The binder covered one face of ThiS, a bacterial sulfur carrier protein: a patch of hydrophobic strand residues bordered by charged side chains and ending in a glycine-rich tail. The binder was an antibody Fv, numbered here sequentially along each chain. All structures and binding effects described are computational predictions, not measurements.

Target: MKVIINGEPREVSARTVFALLEELGLPPGRIVVEQNAAIVRRDAYQDAPVREGDILELVRIVGGG

Starting design: VH: QVQLVQSGAEVKKPGSSVKVSCKASGGNFLRFIISWVRQAPGQGLEWMGWIFVVLDEANYAQKFQGRVIITADESSNTAYMELNSLKSEDTAVYYCAKIQTGRNKGLGYLTIYAMDIWGQGTMVTVSS VL: DIVLTQTPLSLPVSLGDQASISCRSSQSLVSRYSGAPLHWYLQKPGQSPKLLIYKASNRYSGVPDRFSGSGSGTDFTLKISRVEAEDLGVYFCSQNLDEDVVTFGAGTKLELK

Backbone model:
């Protein structure tokens, strides 16, 4: 299935936000997910579906260095 | 516009616990990072930790690891700091503060900066 | 942990004086993203700290232009071009190079002679 991740087209197999983070090797506790301009709550990652054409922003929290 | 209002002063005995609340108004609480900082009488500022509300993920200063619990309740727009096993040296004013963030679009980063909005402080006195 | 050393610890001034406060970091505070992760706060007597300068040189909203921040690497300076009575209090520098650790300088008390 085709999605947009941080502005780049990607082919992914994942069907949930949690599965997507696993497929990309990203830690769920450190990644904020916006799906189609809406924040996905951490407690919704396992149930939130990923669909063809989704626009996803996967954002890591970093310090100022 | 954004305001943080803390719970009132507390007097505690050694060995007990305290839970200070920090209620936010204005802005989008889900996107807030709430930091906790304390100041002993006549002393400087000491960072305790923070929570990113949307991730429900707290990070603690090493000195407080195992004694402090930082939480947030989105339904009440309130963050909490609980300090356990109180000692007299825990007598201090406890502040909550919102952290500034900046989005680095295209890099997938949310950078944190300074504490721009502070609560009024909560005096916690630990005495026998 | 990164240690921030402020000098002087006490700075007696007359109103209208220029004031200068130093913050020295035990490690270089270089940012890949934007401005050095070094910030300045003022705590007036009986009040919470208030943000003055963030990322070394950016004045926070509502902060008068008599306040300026400068520096890079390990050495940072806060300057007040003409001290006013409302500027009296304790100035703290702070760093957040790493997302998991925040430290503060010990403070500089700006007080009347």
């Amino acid at each position: 299935m085709k999605v947009i991740i941080n502005g780049e087209p990607r082919e992914v197999s994942a069907r949930t936000v949690f599965a997507l983070l696993e497929e990309l090797g990203l830690p769920p506790g450190r990644i904020v997910v916006e799906q189609n301009a809406a924040i996905v709550r951490r407690d919704a990652y396992q149930d939130a579906p990923v669909r063809e054409g989704d626009i996803l922003e996967l954002v890591r929290i970093v310090g100022g260095g | 516009q954004v305001q943080l209002v803390q719970s009132g002063a507390e007097v505690k005995k050694p060995g007990s616990s305290v839970k200070v609340s920090c209620k936010a108004s204005g802005g989008n609480f889900l996107r807030f990072i709430i930091s906790w900082v304390r100041q002993a009488p006549g002393q400087g500022l000491e960072w305790m930790g923070w929570i990113f509300v949307v991730l429900d993920e707290a990070n603690y200063a090493q000195k407080f690891q195992g004694r402090v619990i930082i939480t947030a309740d989105e339904s009440s727009n309130t963050a909490y700091m609980e300090l356990n096993s109180l000692k007299s040296e825990d007598t201090a004013v406890y502040y909550c503060a919102k952290i500034q963030t900046g989005r680095n679009k295209g890099l997938g980063y949310l950078t944190i900066y300074a504490m721009d909005i502070w609560g009024q402080g909560t005096m916690v006195t630990v005495s026998s | 942990d990164i240690v921030l050393t402020q000098t002087p610890l006490s700075l007696p001034v007359s109103l209208g004086d220029q004031a200068s406060i130093s913050c020295r970091s035990s490690q270089s505070l270089v940012s890949r993203y934007s401005g050095a992760p070094l910030h300045w706060y003022l705590q007036k007597p009986g009040q919470s700290p208030k943000l003055l300068i963030y990322k070394a040189s950016n004045r926070y909203s509502g902060v008068p232009d008599r306040f300026s921040g400068s520096g890079s690497g390990t050495d940072f300076t806060l300057k007040i071009s003409r001290v006013e009575a409302e500027d009296l209090g304790v100035y703290f520098c702070s760093q957040n190079l790493d997302e998991d650790v925040v430290t503060f300088g010990a403070g500089t008390k700006l007080e009347l002679k």

VH loops lay over target V32, I39 and I61, and CDR-H3 paired its backbone with target R60 and V62. VL held the tail, G63 to G65. Each design was compared with the template, the best design up to that point.

## Design 1: VH E57→R

VH E57, in CDR-H2, formed a salt bridge with target R42. Checked in silico, its swap to arginine made little difference. The new side chain packed against target R30 despite their like charges, and VH L55 lost its hydrogen bond to R42. The bridge appeared dispensable, but the template was kept.

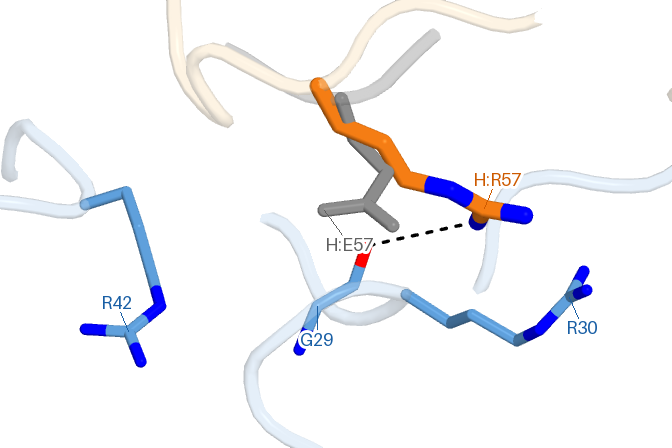
VH E57→R beside target G29, R30 and R42, with the old side chain gray, the new one orange and the target blue. These views use one predicted model apiece and draw its polar contacts as dashes; a bond that most other predictions lack is treated as absent in the text.

## Design 2: VH Y113→T

VH Y113, in CDR-H3, had no steady target contact. The threonine variant was predicted to associate about as readily as the template. Threonine made no steady contact either, which probably explains the indifference.

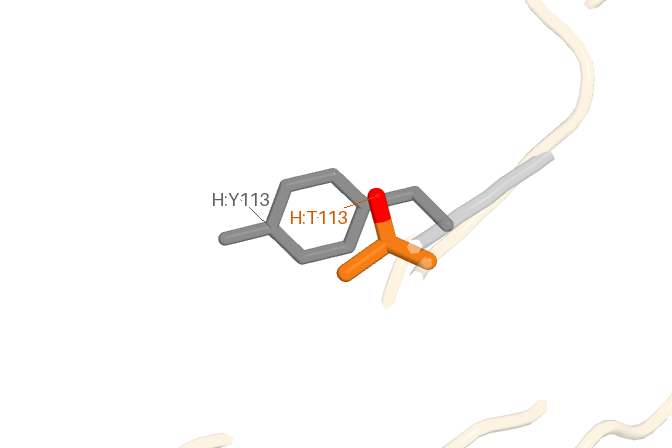
VH Y113→T, with no target residue near enough to draw.

## Design 3: VH R31→K

VH R31, in CDR-H1, bridged to target E34 and rested on I39. With lysine, predicted affinity was neither gained nor lost. The I39 contact survived and the bridge did not, suggesting that this charge pair contributed little.

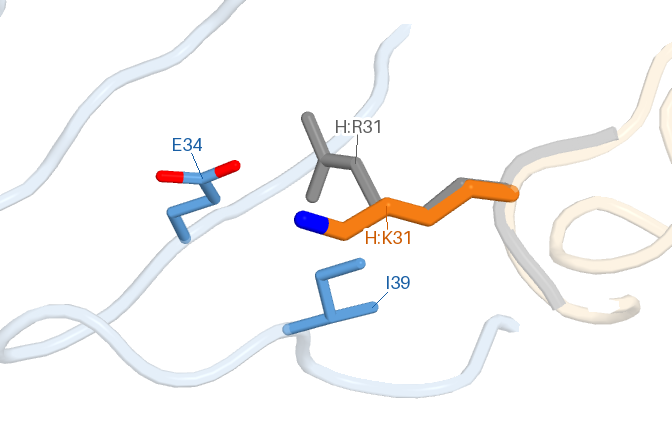
VH R31→K beside target E34 and I39.

## Design 4: VL R32→Q

VL R32, in CDR-L1, only grazed target G65. In silico, glutamine looked like an even trade. It formed a backbone hydrogen bond with G65, a contact that needs no particular side chain, and the swap was not retained.

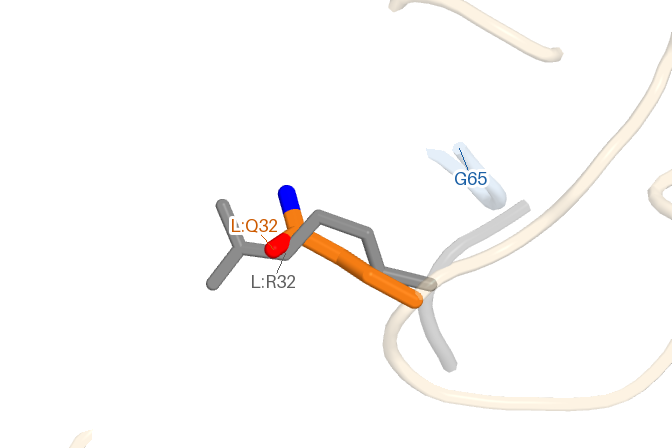
VL R32→Q beside target G65.

## Design 5: VL S31→W

VL S31, in CDR-L1, hydrogen-bonded to the backbone of target G64. The tryptophan variant was predicted to bind less well than the template. The ring lay against G64 and G65, but the hydrogen bond disappeared, as did packing by VH T111 on V62 and VL L97 on G65. Glycines offer mainly backbone, which a small hydroxyl probably suited better.

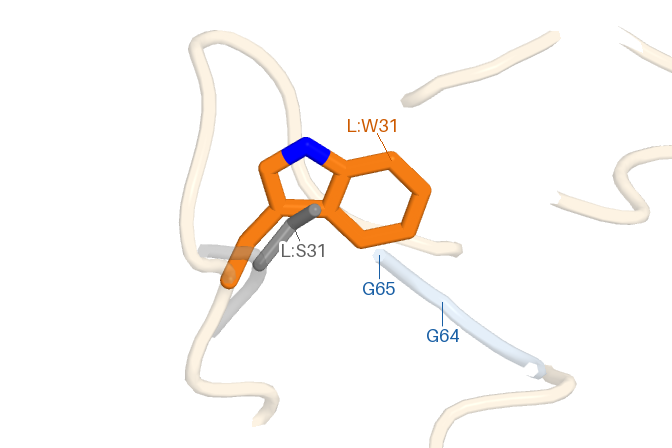
VL S31→W beside target G64 and G65.

## Design 6: VH L55→P, VL S31→T and VL L97→M

VH L55, in CDR-H2, packed on target R30 and V32, and its backbone bonded to R42. VL S31 bonded to G64, and VL L97, in CDR-L3, held G65. After the three swaps, predicted affinity fell sharply. No reliable bound structure emerged, so contacts could not explain the loss. Proline may have distorted CDR-H2, but its effect was not isolated.

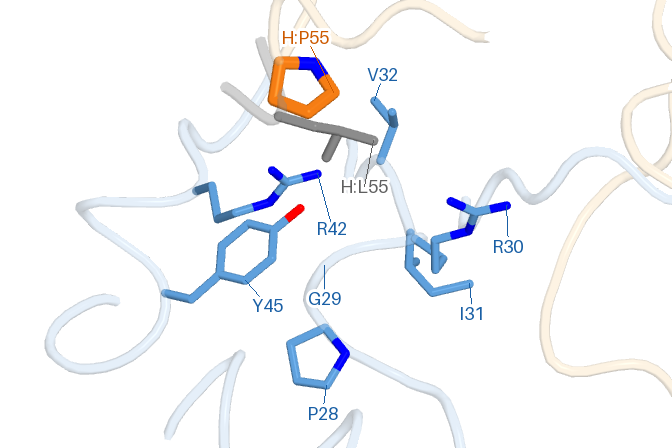
VH L55→P with target residues including R30, V32 and R42.

## Design 7: VH L30→F, E57→N and I112→L

VH L30, in CDR-H1, touched target I39, VH E57 bridged to R42, and VH I112, in CDR-H3, paired backbones with V62. The combination was computed to be about level with the template. F30 reached both I39 and R41, N57 bonded to the G29 backbone, and L112 kept the pairing while touching I61. Gains and losses may have cancelled, and none of the swaps was carried forward.

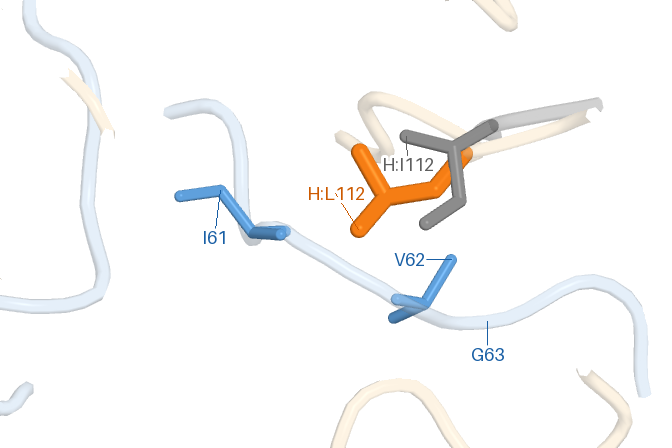
VH I112→L beside target I61, V62 and G63.

## Design 8: VL S34→A

VL S34, in CDR-L1, made no lasting target contact. The alanine variant was expected to associate as readily as the template. Alanine also stayed clear of the target, and small contact shifts elsewhere apparently mattered little. The starting design remained the template.

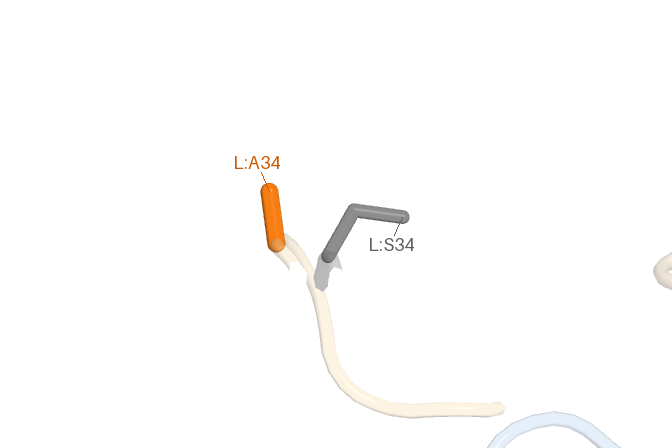
VL S34→A, with no target residue within drawing distance.

## Design 9: VH V54→I, VH Y109→E and VL V101→I

VH V54, in CDR-H2, packed on target V32, and VH Y109, in CDR-H3, on R60 and V62. VL V101, in CDR-L3, had no steady contact. With these swaps, predicted affinity was gained, and the design became the template.

E109 preserved the tyrosine's contacts and added a salt bridge to R60. I54 reached I39, while I101 still made no steady contact. Elsewhere, VH W50 met I61, and VH R31 lost its hold on E34 and I39. Charge pairing and fuller hydrophobic coverage were both plausible causes, but no swap was tested alone.

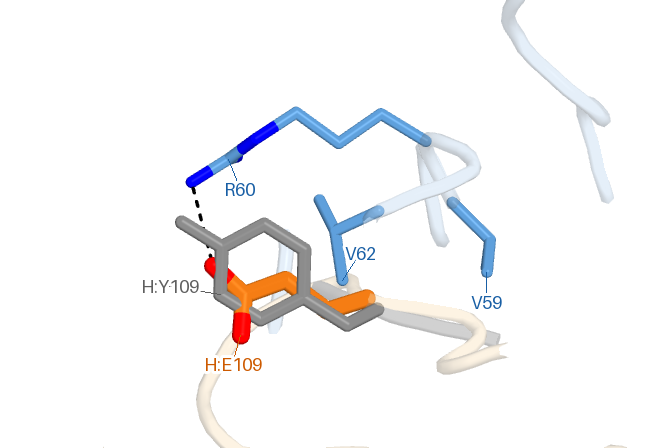
VH Y109→E beside target V59, R60 and V62.

## Design 10: VH T111→R

VH T111, in CDR-H3, rested on target V62. Checked in silico, arginine looked like an improvement, and it entered the template. It too packed on V62, so the contacts left the gain unexplained.

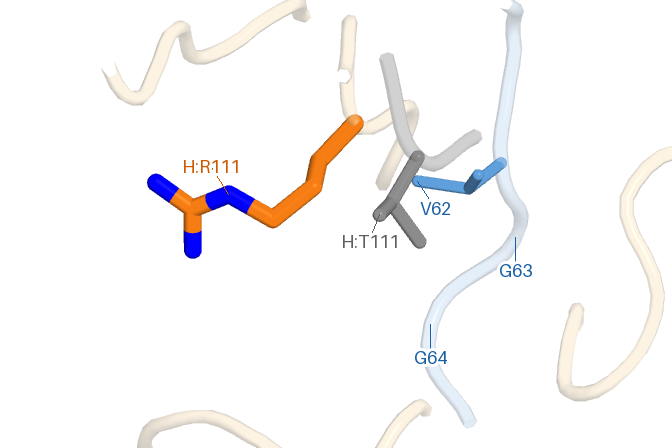
VH T111→R beside target V62, G63 and G64.

## Design 11: VH I54→L, E57→I and L110→H

In the template, VH I54 covered target V32 and I39, VH E57 bridged to R42, and VH L110, in CDR-H3, paired backbones with R60 and V62. The triple variant was predicted to bind far less well and was discarded.

L54 kept both contacts, whereas I57 merely brushed G29 and R42. H110 retained the backbone pairing and pressed against V59 and I61, while VH R103 and I112 lost their packing on those residues. A polar ring may have fitted this hydrophobic spot poorly, though the other swaps could share responsibility.

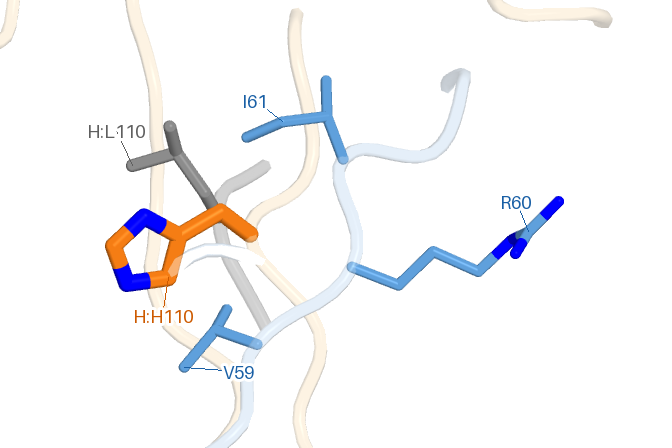
VH L110→H beside target V59, R60 and I61.

## Design 12: VH L55→R, L110→Y and I112→L

VH L55 lay against target R30, I31 and V32 and bonded to R42. VH L110 and I112 paired with the R60–V62 backbone, with I112 also touching I61. Predicted affinity dropped steeply with these swaps, and the template stood.

R55 shifted toward G29 and brought its positive charge close to R42. Y110 kept the pairing and touched V59, and L112 reproduced the isoleucine's contacts. Repulsion at 55 or bulk at 110 seemed likelier causes than L112, which had been tolerated in design 7.

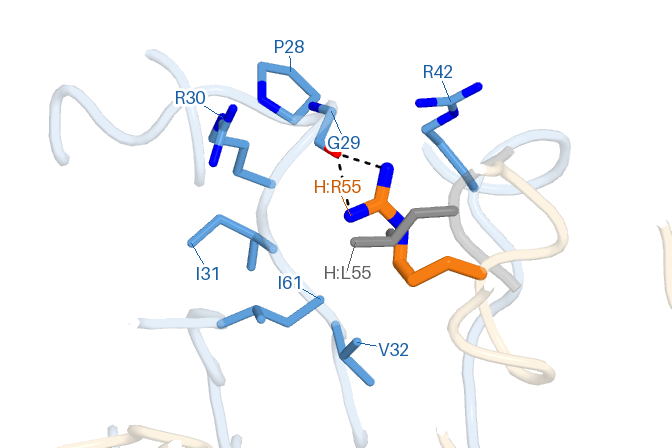
VH L55→R among target residues including G29, R30, V32 and R42.

## Design 13: VH R31→W

By this stage, VH R31 made only glancing contact with target I39. Tryptophan was computed to strengthen binding and joined the template. It packed on both V32 and I39, while VH I33 gained contact with I61. Since lysine had changed little, a broad nonpolar surface probably served this position better than a positive charge.

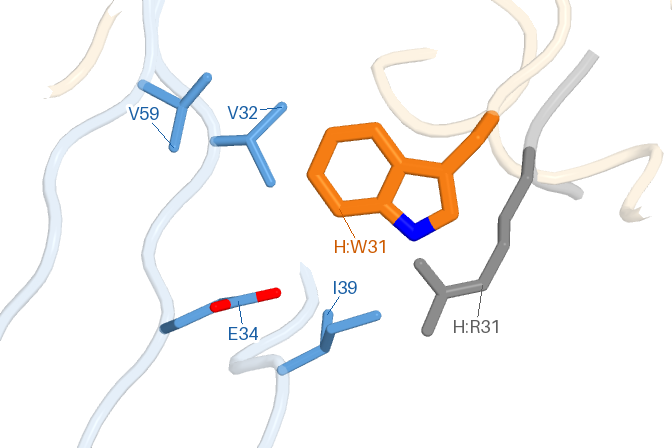
VH R31→W beside target V32, E34, I39 and V59.

## Design 14: VH D56→G

VH D56, in CDR-H2, scarcely reached target R42. The glycine variant was predicted to associate about as readily as the template and was not kept. Its contact was equally faint, suggesting that the aspartate had contributed little.

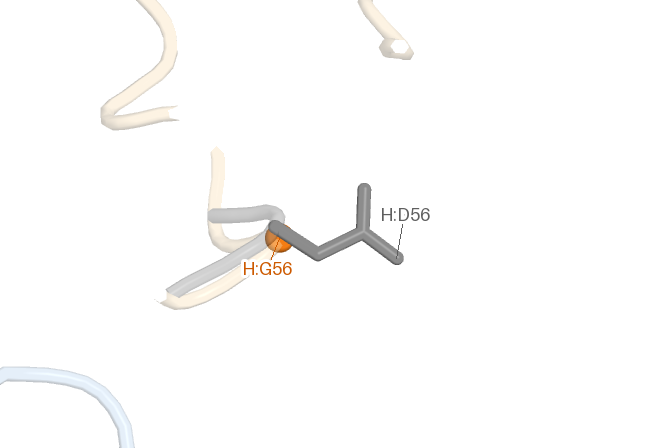
VH D56→G, with no target residue close enough to show.

## Design 15: VH E57→L

VH E57 still formed its salt bridge with target R42. With leucine, predicted affinity rose, and the design became the template. L57 packed on R30 and VH L55 gained packing on R42, although VL E99 lost its bridge to R30.

Leucine probably exploited the aliphatic stem of R30 without the repulsion that arginine had brought. Hydrophobicity alone may not suffice, since isoleucine had made little contact here in design 11.

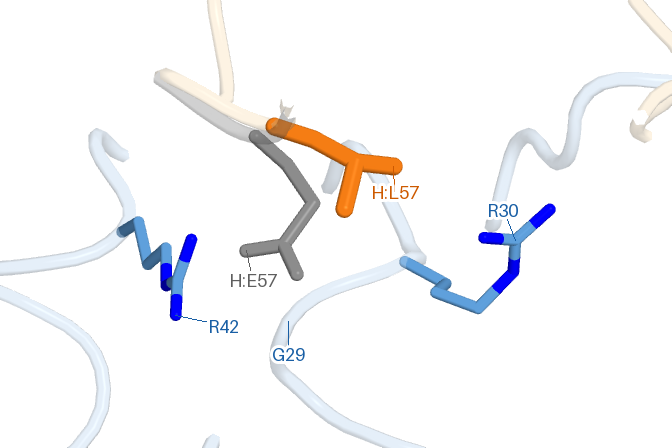
VH E57→L beside target G29, R30 and R42.

## What the target wanted

Design 15 was the best overall and was predicted, with a confidently modelled interface, to bind far better than the start. It carried VH R31→W, V54→I, E57→L, Y109→E and T111→R, with VL V101→I.

Final design: VH: QVQLVQSGAEVKKPGSSVKVSCKASGGNFLWFIISWVRQAPGQGLEWMGWIFVILDLANYAQKFQGRVIITADESSNTAYMELNSLKSEDTAVYYCAKIQTGRNKGLGELRIYAMDIWGQGTMVTVSS VL: DIVLTQTPLSLPVSLGDQASISCRSSQSLVSRYSGAPLHWYLQKPGQSPKLLIYKASNRYSGVPDRFSGSGSGTDFTLKISRVEAEDLGVYFCSQNLDEDIVTFGAGTKLELK

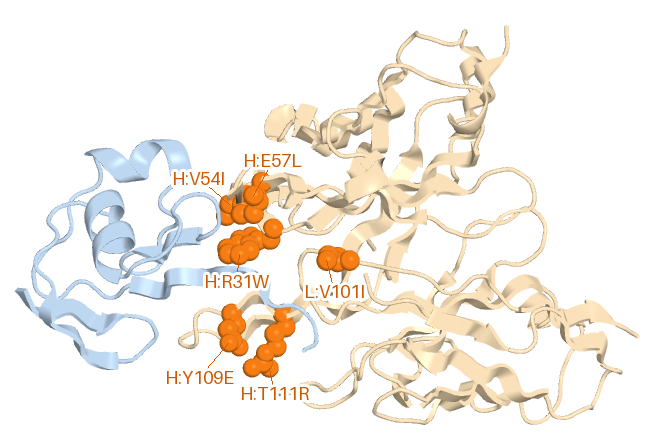
The final complex, with the target pale blue, the binder pale orange and side chains differing from the start as orange spheres.

The predictions favored hydrophobic cover over target V32, I39 and I61, supplied by VH W31, W50, F52 and I54, and leucines at VH 55 and 57 against R30 and R42. CDR-H3 anchored the R60–V62 strand through backbone bonds from G108, L110 and I112. Arginine was preferred to threonine at VH 111 for unclear reasons, and glutamate at VH 109 complemented R60, although its benefit was never isolated. The glycine tail suited backbone bonds from VL N96 and L97 and a small polar side chain at VL 31.

The predictions argued against tryptophan at VL 31 and, less certainly because those swaps came in groups, against proline or arginine at VH 55 and rings at VH 110. Salt bridges did not all merit preserving: at VH 31 and 57, well-placed nonpolar side chains were favored over charged ones.